Swapping residues in an antibody Fv against CyaY

The starting design is an antibody Fv set against a helix and neighbouring loops of the iron-sulfur cluster assembly protein CyaY. All structures and binding effects here are computed, and none has been measured.

Target sequence: MSLSEARFHDLVDATQQALEDLFDESGLDLDMENSAGVLTVKFEGGAQLIFSRQEPLRQLWLADRSGGFHFDYDEDSGKWVCEKSEELLGEMLERIVWERAGEKLDFDEI

Starting design: VH: EVQLLESGGGLVQPGGSLRLSCAASGLTGPVHADTWVRQAPGKGLEWVSGIRVIGGRTYYADSVKGRFTISRDNSKNTLYLQMNSLRAEDTAVYYCAKTLRKKHGLDYWGQGTLVTVSS VL: DIQMTQSPSSLSASVGDRVTITCRSSQGIGFYLAWYQQKPEKAPQSLIYAADRLQSGVPSRFSGSGSGTDFTLTISNLQPEDFATYYCQQQNSPPSTFGGGTKVEIK

Modelled complex:
Amino acid sequence: MSLSEARFHDLVDATQQALEDLFDESGLDLDMENSAGVLTVKFEGGAQLIFSRQEPLRQLWLADRSGGFHFDYDEDSGKWVCEKSEELLGEMLERIVWERAGEKLDFDEI
Amino acid sequence: EVQLLESGGGLVQPGGSLRLSCAASGLTGPVHADTWVRQAPGKGLEWVSGIRVIGGRTYYADSVKGRFTISRDNSKNTLYLQMNSLRAEDTAVYYCAKTLRKKHGLDYWGQGTLVTVSS
Amino acid sequence: DIQMTQSPSSLSASVGDRVTITCRSSQGIGFYLAWYQQKPEKAPQSLIYAADRLQSGVPSRFSGSGSGTDFTLTISNLQPEDFATYYCQQQNSPPSTFGGGTKVEIK
Repeated sequence: MSLSEARFHDLVDATQQALEDLFDESGLDLDMENSAGVLTVKFEGGAQLIFSRQEPLRQLWLADRSGGFHFDYDEDSGKWVCEKSEELLGEMLERIVWERAGEKLDFDEI
Repeated sequence: EVQLLESGGGLVQPGGSLRLSCAASGLTGPVHADTWVRQAPGKGLEWVSGIRVIGGRTYYADSVKGRFTISRDNSKNTLYLQMNSLRAEDTAVYYCAKTLRKKHGLDYWGQGTLVTVSS
Repeated sequence: DIQMTQSPSSLSASVGDRVTITCRSSQGIGFYLAWYQQKPEKAPQSLIYAADRLQSGVPSRFSGSGSGTDFTLTISNLQPEDFATYYCQQQNSPPSTFGGGTKVEIK
């Protein structure tokens, strides 16, 4: 059963807010902007993460310099799952943030 | 209190089959993966098979691929390992284990069940 | 498959000693490494996860370090209950392979 448009946007909004809160509390030197439903996180040194949405596909999209990743929401688990790799959004972010900032942040709530 | 209990081990002839079970109790909250690990007498630990809870994707060591099948019954909170075409080198204590988060590794272990494959 | 090379395979030490065990992966695994302790005829128990984080209830004389391909388990002030076999395991990708083990024996 596919997500309704309204529920999809609610889930993406909640996810982006949780990410903003997590990064704010991390102590990392980074800049964030959330504009028009797109969250951009810029790390010291210039690396960026961009969280956008593709409403017709009901997907959350992540862009990183290593590529673009597309996530489907799994209602049973309450997690976003990468369509190609099956990696969870939180698992991917743990790896990426370690690679970009050298820090082990806890994304278990995402 | 989380407890994992394996069962189904025993003595079997080469070419035979066994099904191992792992019953879990006391666990609440999300689980990342379930795993079977074995240890032959006097030897080290060998990762045998795993199943991801989300998506249900299964993985096997080359040594057991095609002969062993991992599965879960969510309604019974039970992990299984179907072992077919058993060989003498499959003789080992088999442990089940659970991973709560990918970065944690094997958080909980059972006590093991012995499988002996001998004529 | 990622191969895990653990060394030494055994060592002898006295109570109070500081011992160091190494684990090397055949390719980068980030911080996705765990250490386990196993006593004779017992199931293994989680000791360290994420390379350097102590599992609940583990004494502070245990520590882990490293990232990428080279990892170290250190036991300071070795105690009688620490004589056991230690295993590393990578959790980067299945199959989640183990090192060959290090048996720590009393001298």

Numbering runs sequentially along each chain, with no antibody scheme. The heavy chain brings mostly basic side chains to CyaY's acidic Glu86, Glu91, Glu94, Asp106 and Asp108, while the light chain lies over the target's Glu94, Trp98 and Lys104. Each candidate is built on and compared with the template, meaning the best design so far.

Candidate 1 pairs heavy-chain R52E and R101T. Arg52 bonds to target Glu91 and the Glu86 backbone, and Arg101 forms a salt bridge with target Asp108. By the model, binding is about as likely as before, so the template stays. Glu52 sits near like-charged Glu86, Thr101 still touches Asp108, and heavy-chain Arg57 gains a hydrogen bond to the target's Ser85 backbone. Neither original bridge seems essential here.

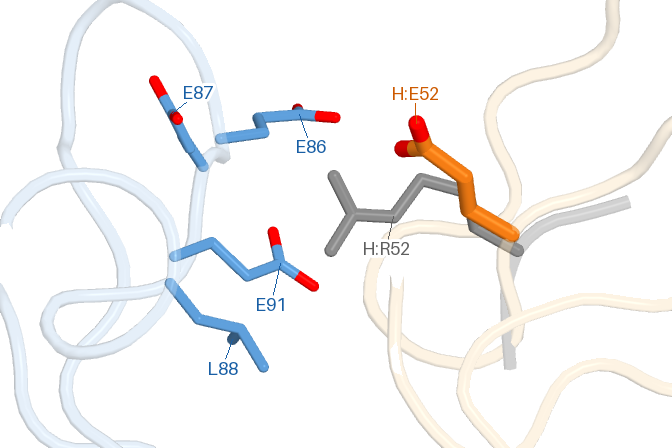
Heavy-chain R52E near target Glu86 and Glu91, with the old side chain gray, the new one orange and target residues blue. These views use one predicted model apiece and draw its polar contacts as dashes; a bond that most other predictions lack is treated as absent in the text.

Candidate 2 combines heavy-chain R101E, at the Asp108 bridge, with light-chain F31Y, whose phenylalanine rests on target Trp98 and Lys104. The modelled chance of binding is essentially unchanged, and neither swap is kept. Tyr31 preserves the ring contacts, and Glu101 stays against Asp108 despite their matching charges. Light-chain Arg53 trades its bond to the Lys104 backbone for a bridge to target Asp106, which may compensate.

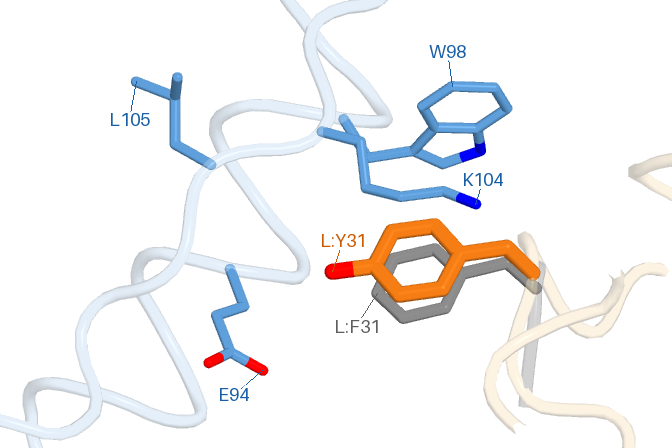
Light-chain F31Y beside target Trp98 and Lys104.

Candidate 3 is light-chain D52E, lengthening the aspartate that pairs with target Lys104. It is far less likely to bind, by the model, and is dropped. No reliable complex emerges. Since the charge is the same, the shorter reach of aspartate probably matters.

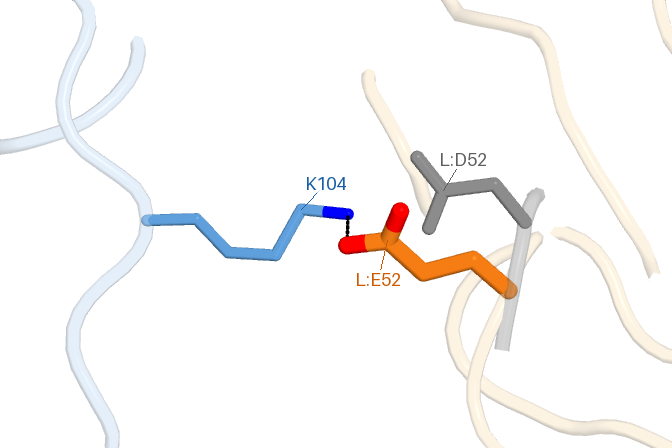
Light-chain D52E facing target Lys104.

Candidate 4 makes heavy-chain K102T and light-chain Y32R. Lys102 lies against target Glu91, and Tyr32 hydrogen-bonds to target Glu94. The model finds binding much less likely, so both are discarded. It cannot place the Fv with confidence, and either swap could be responsible. Offering this acidic helix an arginine is evidently not enough.

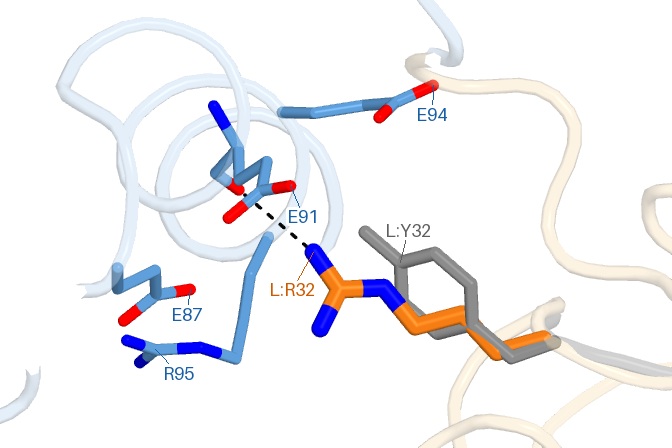
Light-chain Y32R near target Glu91, Glu94 and Arg95.

Candidate 5 takes heavy-chain R52L and K103S. Arg52 holds target Glu86 and Glu91, while Lys103 bridges to Glu94, Asp106 and Asp108. Binding becomes far less likely in the model, and the template stands. There is no trustworthy arrangement to inspect. Removing both positive charges may cost too much against so acidic a surface.

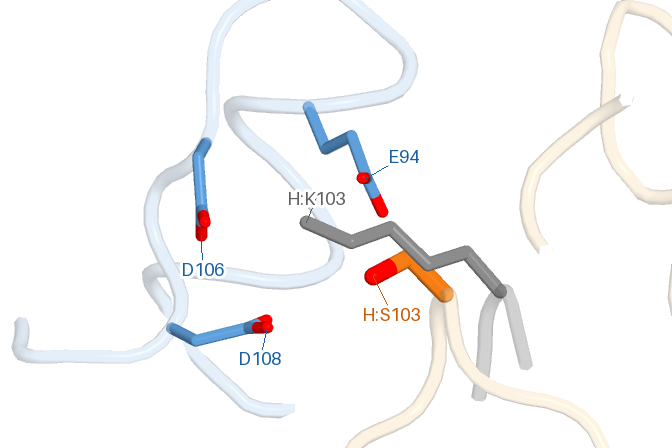
Heavy-chain K103S among target Glu94, Asp106 and Asp108.

Candidate 6, light-chain A50Y, enlarges an alanine whose backbone hydrogen-bonds to target Lys104. By the model it is much less likely to bind, and it is set aside. The docking is too uncertain to read. A backbone bond needs a close approach, which a bulky ring plausibly obstructs.

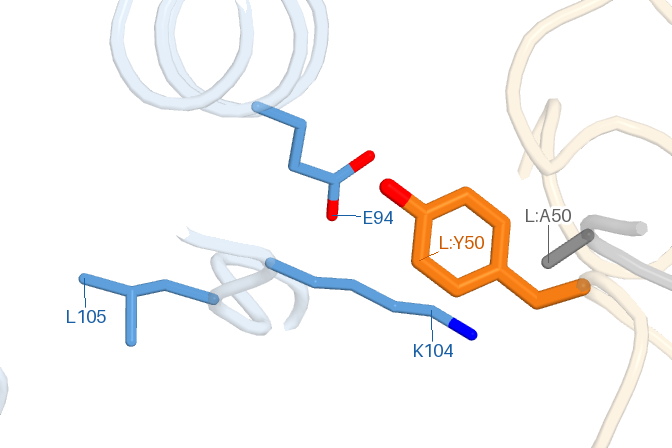
Light-chain A50Y next to target Lys104 and Leu105.

Candidate 7 is heavy-chain H32R, at a histidine hydrogen-bonded to target Glu91. It is more likely to bind, by the model, and becomes the template. Arg32 lies along Glu91 and forms a salt bridge with it. That charged pairing appears to outweigh the losses elsewhere in the heavy chain: Arg52 releases Glu91, Arg57 loses its Glu86 bridge, and Ile54 leaves target Leu88.

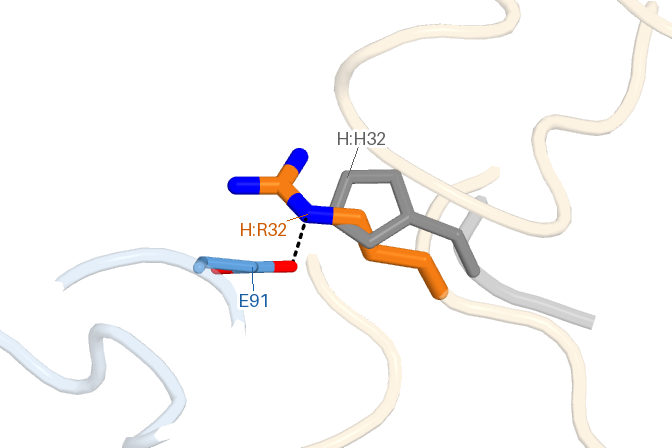
Heavy-chain H32R at target Glu91.

Candidate 8 carries light-chain F31V and Y32N. Phe31 covers target Glu94, Trp98 and Lys104, and Tyr32 both touches and hydrogen-bonds to Glu94. The model rates it far less likely to bind, so neither goes forward. No convincing complex forms. The smaller side chains probably cannot cover the helix as the rings do, though their separate effects are unknown.

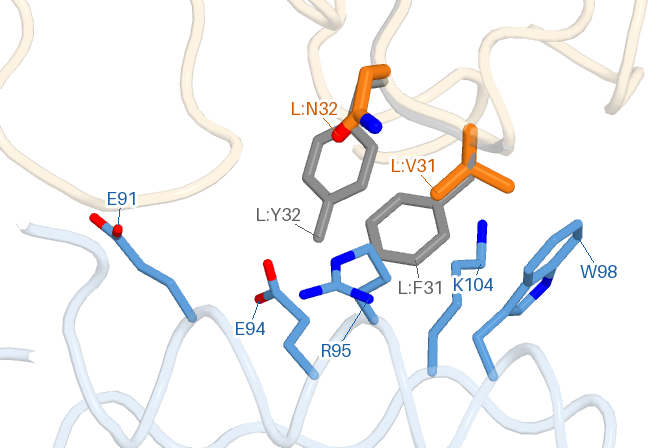
Light-chain F31V and Y32N laid onto the earlier design's pose, near target Glu94, Trp98 and Lys104.

Candidate 9 tries light-chain G30Y, where glycine only grazes target Trp98. Binding is more likely by the model, and Tyr30 joins Arg32 in the template. The new ring settles against target Arg95, Trp98 and Glu99, and heavy-chain Lys102 picks up a bridge to target Glu87. The likely benefit is covering helix surface that glycine leaves bare.

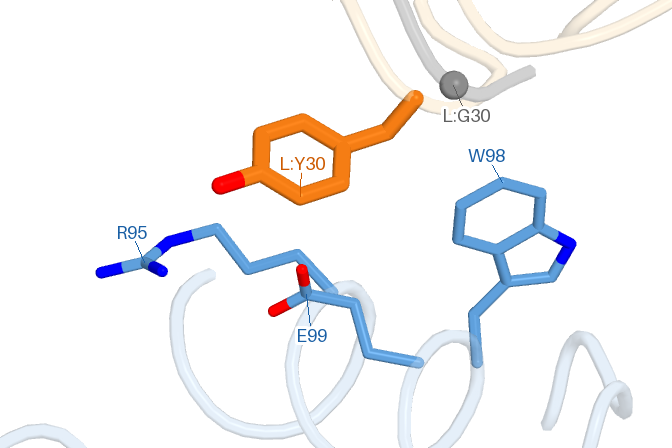
Light-chain G30Y against target Arg95, Trp98 and Glu99.

Candidate 10 joins heavy-chain K102L to light-chain Y32F. Lys102 bridges to target Glu87 and touches Glu91, while Tyr32 bonds to Glu94 and leans on Arg95. This pair is less likely to bind, by the model, and is not adopted. Leu102 contacts Leu88 and Glu91, and Phe32 stays on the helix without the hydrogen bond. Heavy-chain Arg32 yields Glu91 to Arg52, and Lys103 loses Glu94 and Asp106. With so much shifting, no single cause stands out.

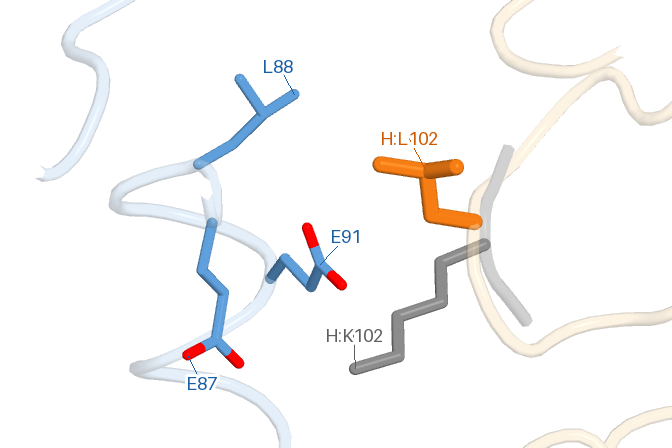
Heavy-chain K102L near target Glu87, Leu88 and Glu91.

Candidate 11 has heavy-chain K102N, at the same Glu87 bridge, and light-chain F31W, at the ring covering target Glu94, Trp98 and Lys104. The model makes binding less likely, leaving the template as it is. Trp31 keeps the same partners and Asn102 hydrogen-bonds to Glu91. Heavy-chain Arg32 moves from Glu91 to Asp108, and Lys103 again gives up Glu94 and Asp106. Losing the charge at 102 may contribute, but the swaps cannot be separated.

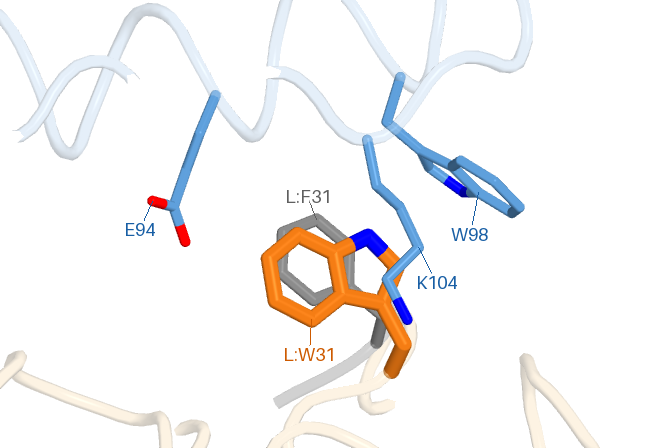
Light-chain F31W over target Glu94, Trp98 and Lys104.

Candidate 12 is heavy-chain G55L, at a glycine that just brushes target Glu86. By the model it is about equally likely to bind, so glycine stays. Leu55 does reach Glu86, but a hydrocarbon side chain presumably gains little from a charged loop residue.

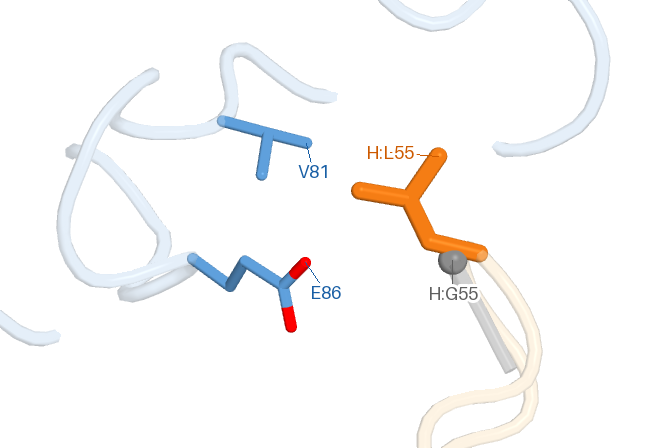
Heavy-chain G55L near target Val81 and Glu86.

Candidate 13 makes heavy-chain K102L alone, replacing the lysine on target Glu87 and Glu91. It is far less likely to bind in the model and is rejected. Leu102 touches both glutamates and bonds to Glu91 through its backbone, while heavy-chain Lys103 loses its bridges to Glu94, Asp106 and Asp108. In this setting, leucine seems to unsettle the loop's charge pairing. Candidate 10 has the same swap and suffers less, so its Phe32 is hard to blame.

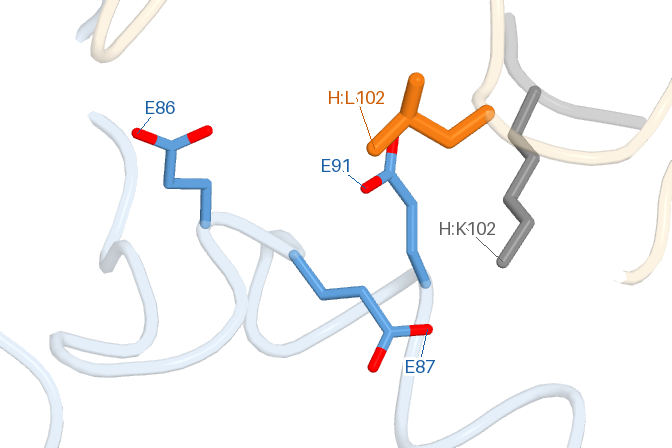
Heavy-chain K102L beside target Glu87 and Glu91.

Candidate 14 couples heavy-chain K102L, again at the Glu87 bridge, with light-chain R53F. Arg53 bonds to the backbone of target Lys104 but puts a positive charge beside it. The combination is more likely to bind, by the model, and both swaps enter the template. Phe53 lies against Lys104, and Leu102 meets Leu88 and Glu91. Heavy-chain Arg32 switches to Asp108 as Arg52 regains Glu91, though Lys103 loses Glu94 and Asp106. Only R53F separates this from candidate 13, so it makes the difference when Leu102 is present, probably by replacing repulsion with a ring along the lysine's hydrocarbon stem.

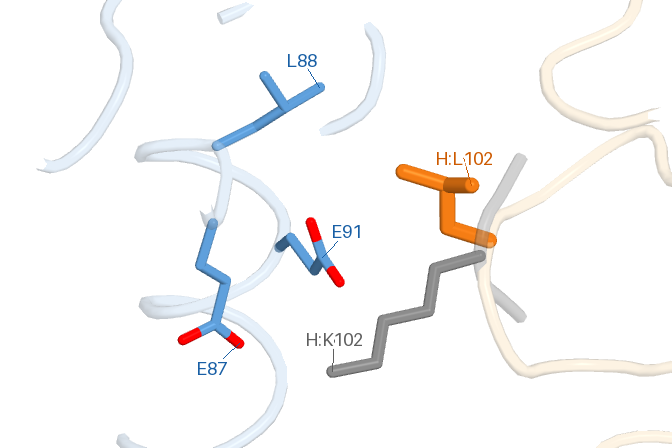
Heavy-chain K102L with target Glu87, Leu88 and Glu91.

Candidate 15, light-chain Y32G, removes the side chain that hydrogen-bonds to target Glu94. The model finds it much less likely to bind, and tyrosine is retained. The Fv has no dependable placement. Since the Phe32 variant still docks, losing the ring probably matters more than losing the hydroxyl.

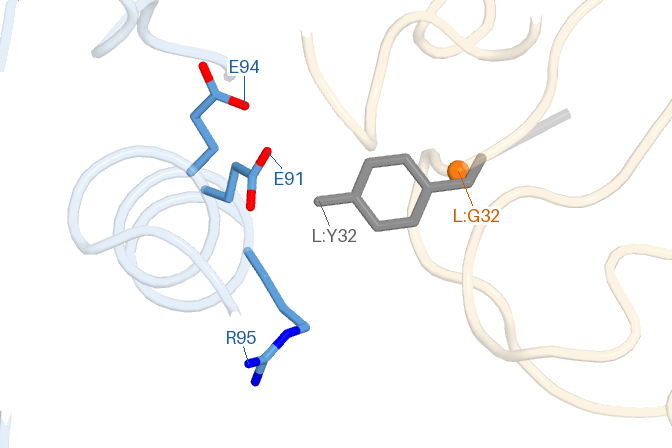
Light-chain Y32G near target Glu91, Glu94 and Arg95.

Candidate 16 makes heavy-chain R52L and light-chain D52V, whose original residues bridge to target Glu91 and Lys104 respectively. Binding is far less likely by the model, so the template holds. No credible complex results. Candidates 1 and 3 make the lost aspartate the stronger suspect, but leucine may contribute, as it also appears in candidate 5.

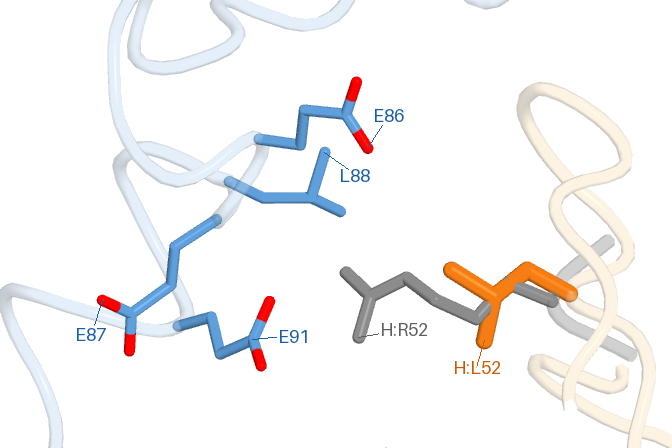
Heavy-chain R52L laid onto the earlier design's pose, near target Glu86 and Glu91.

Candidate 17 uses heavy-chain R32G and H104V. Arg32 bridges to target Asp108 while sitting near Lys79, and His104 rests on and hydrogen-bonds to target Glu94. By the model this one is much less likely to bind, and it is dropped. Neither new residue keeps a stable contact. Heavy-chain Arg52 also loses Glu91, and Ile54 and Leu102 leave Leu88, suggesting that one or both old residues steady the wider interface.

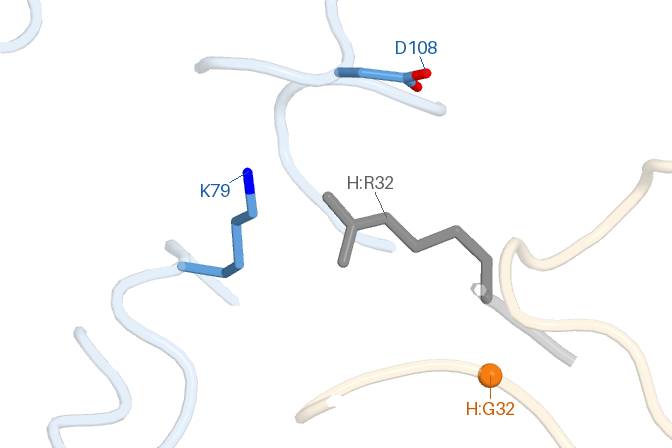
Heavy-chain R32G near target Lys79 and Asp108.

Candidate 18 is heavy-chain I54L, at an isoleucine nestled against target Ser77 and Leu88. The model judges it far less likely to bind, so isoleucine remains. Leu54 only skims Asp74, Val81, Glu86 and Leu88, while heavy-chain Arg32 moves back to Glu91 and Arg52 loses it. The two residues are isomers, so the position of the branch probably decides the fit.

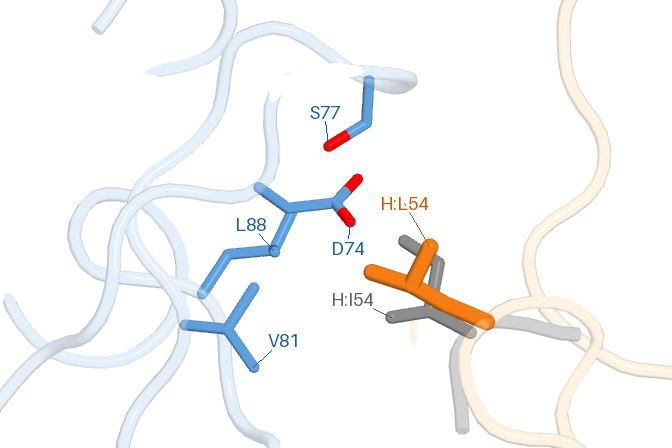
Heavy-chain I54L, with the old binder laid onto the new pose, near target Asp74, Ser77, Val81 and Leu88.

The best design overall is candidate 14, carrying heavy-chain H32R and K102L with light-chain G30Y and R53F. Its interface is confidently predicted, and by the model it is far more likely to bind than the starting design.

Final design: VH: EVQLLESGGGLVQPGGSLRLSCAASGLTGPVRADTWVRQAPGKGLEWVSGIRVIGGRTYYADSVKGRFTISRDNSKNTLYLQMNSLRAEDTAVYYCAKTLRLKHGLDYWGQGTLVTVSS VL: DIQMTQSPSSLSASVGDRVTITCRSSQGIYFYLAWYQQKPEKAPQSLIYAADFLQSGVPSRFSGSGSGTDFTLTISNLQPEDFATYYCQQQNSPPSTFGGGTKVEIK

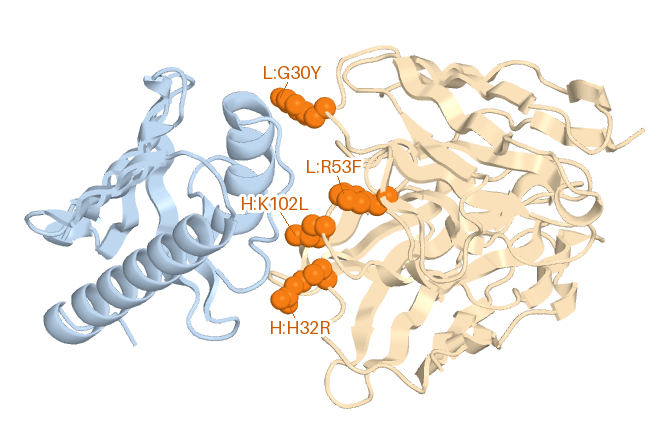
The whole final complex, with the target pale blue, the binder pale orange and side chains that differ from the start as orange spheres.

Against CyaY's acidic patch, the predictions favor a basic heavy chain. Arginine at 32 is the best-supported choice, and it ends up on target Asp108. Arg52, Arg57, Arg101 and Lys103 pair with the surrounding acids, although partners shift and the charges at 52 and 101 appear negotiable early on. His104 bonds to target Glu94. Target Leu88 suits heavy-chain Ile54 and Leu102, but the latter is favored only alongside light-chain Phe53.

On the light chain, the predictions favor aromatic rings at 30, 31 and 32 across the helix from target Glu94 to Glu99. Around target Lys104 they favor a small Ala50, a short acidic Asp52 and an uncharged ring at 53. They argue against shrinking the rings on the helix, adding bulk at light-chain 50, and assuming that a conservative swap such as light-chain D52E or heavy-chain I54L is harmless.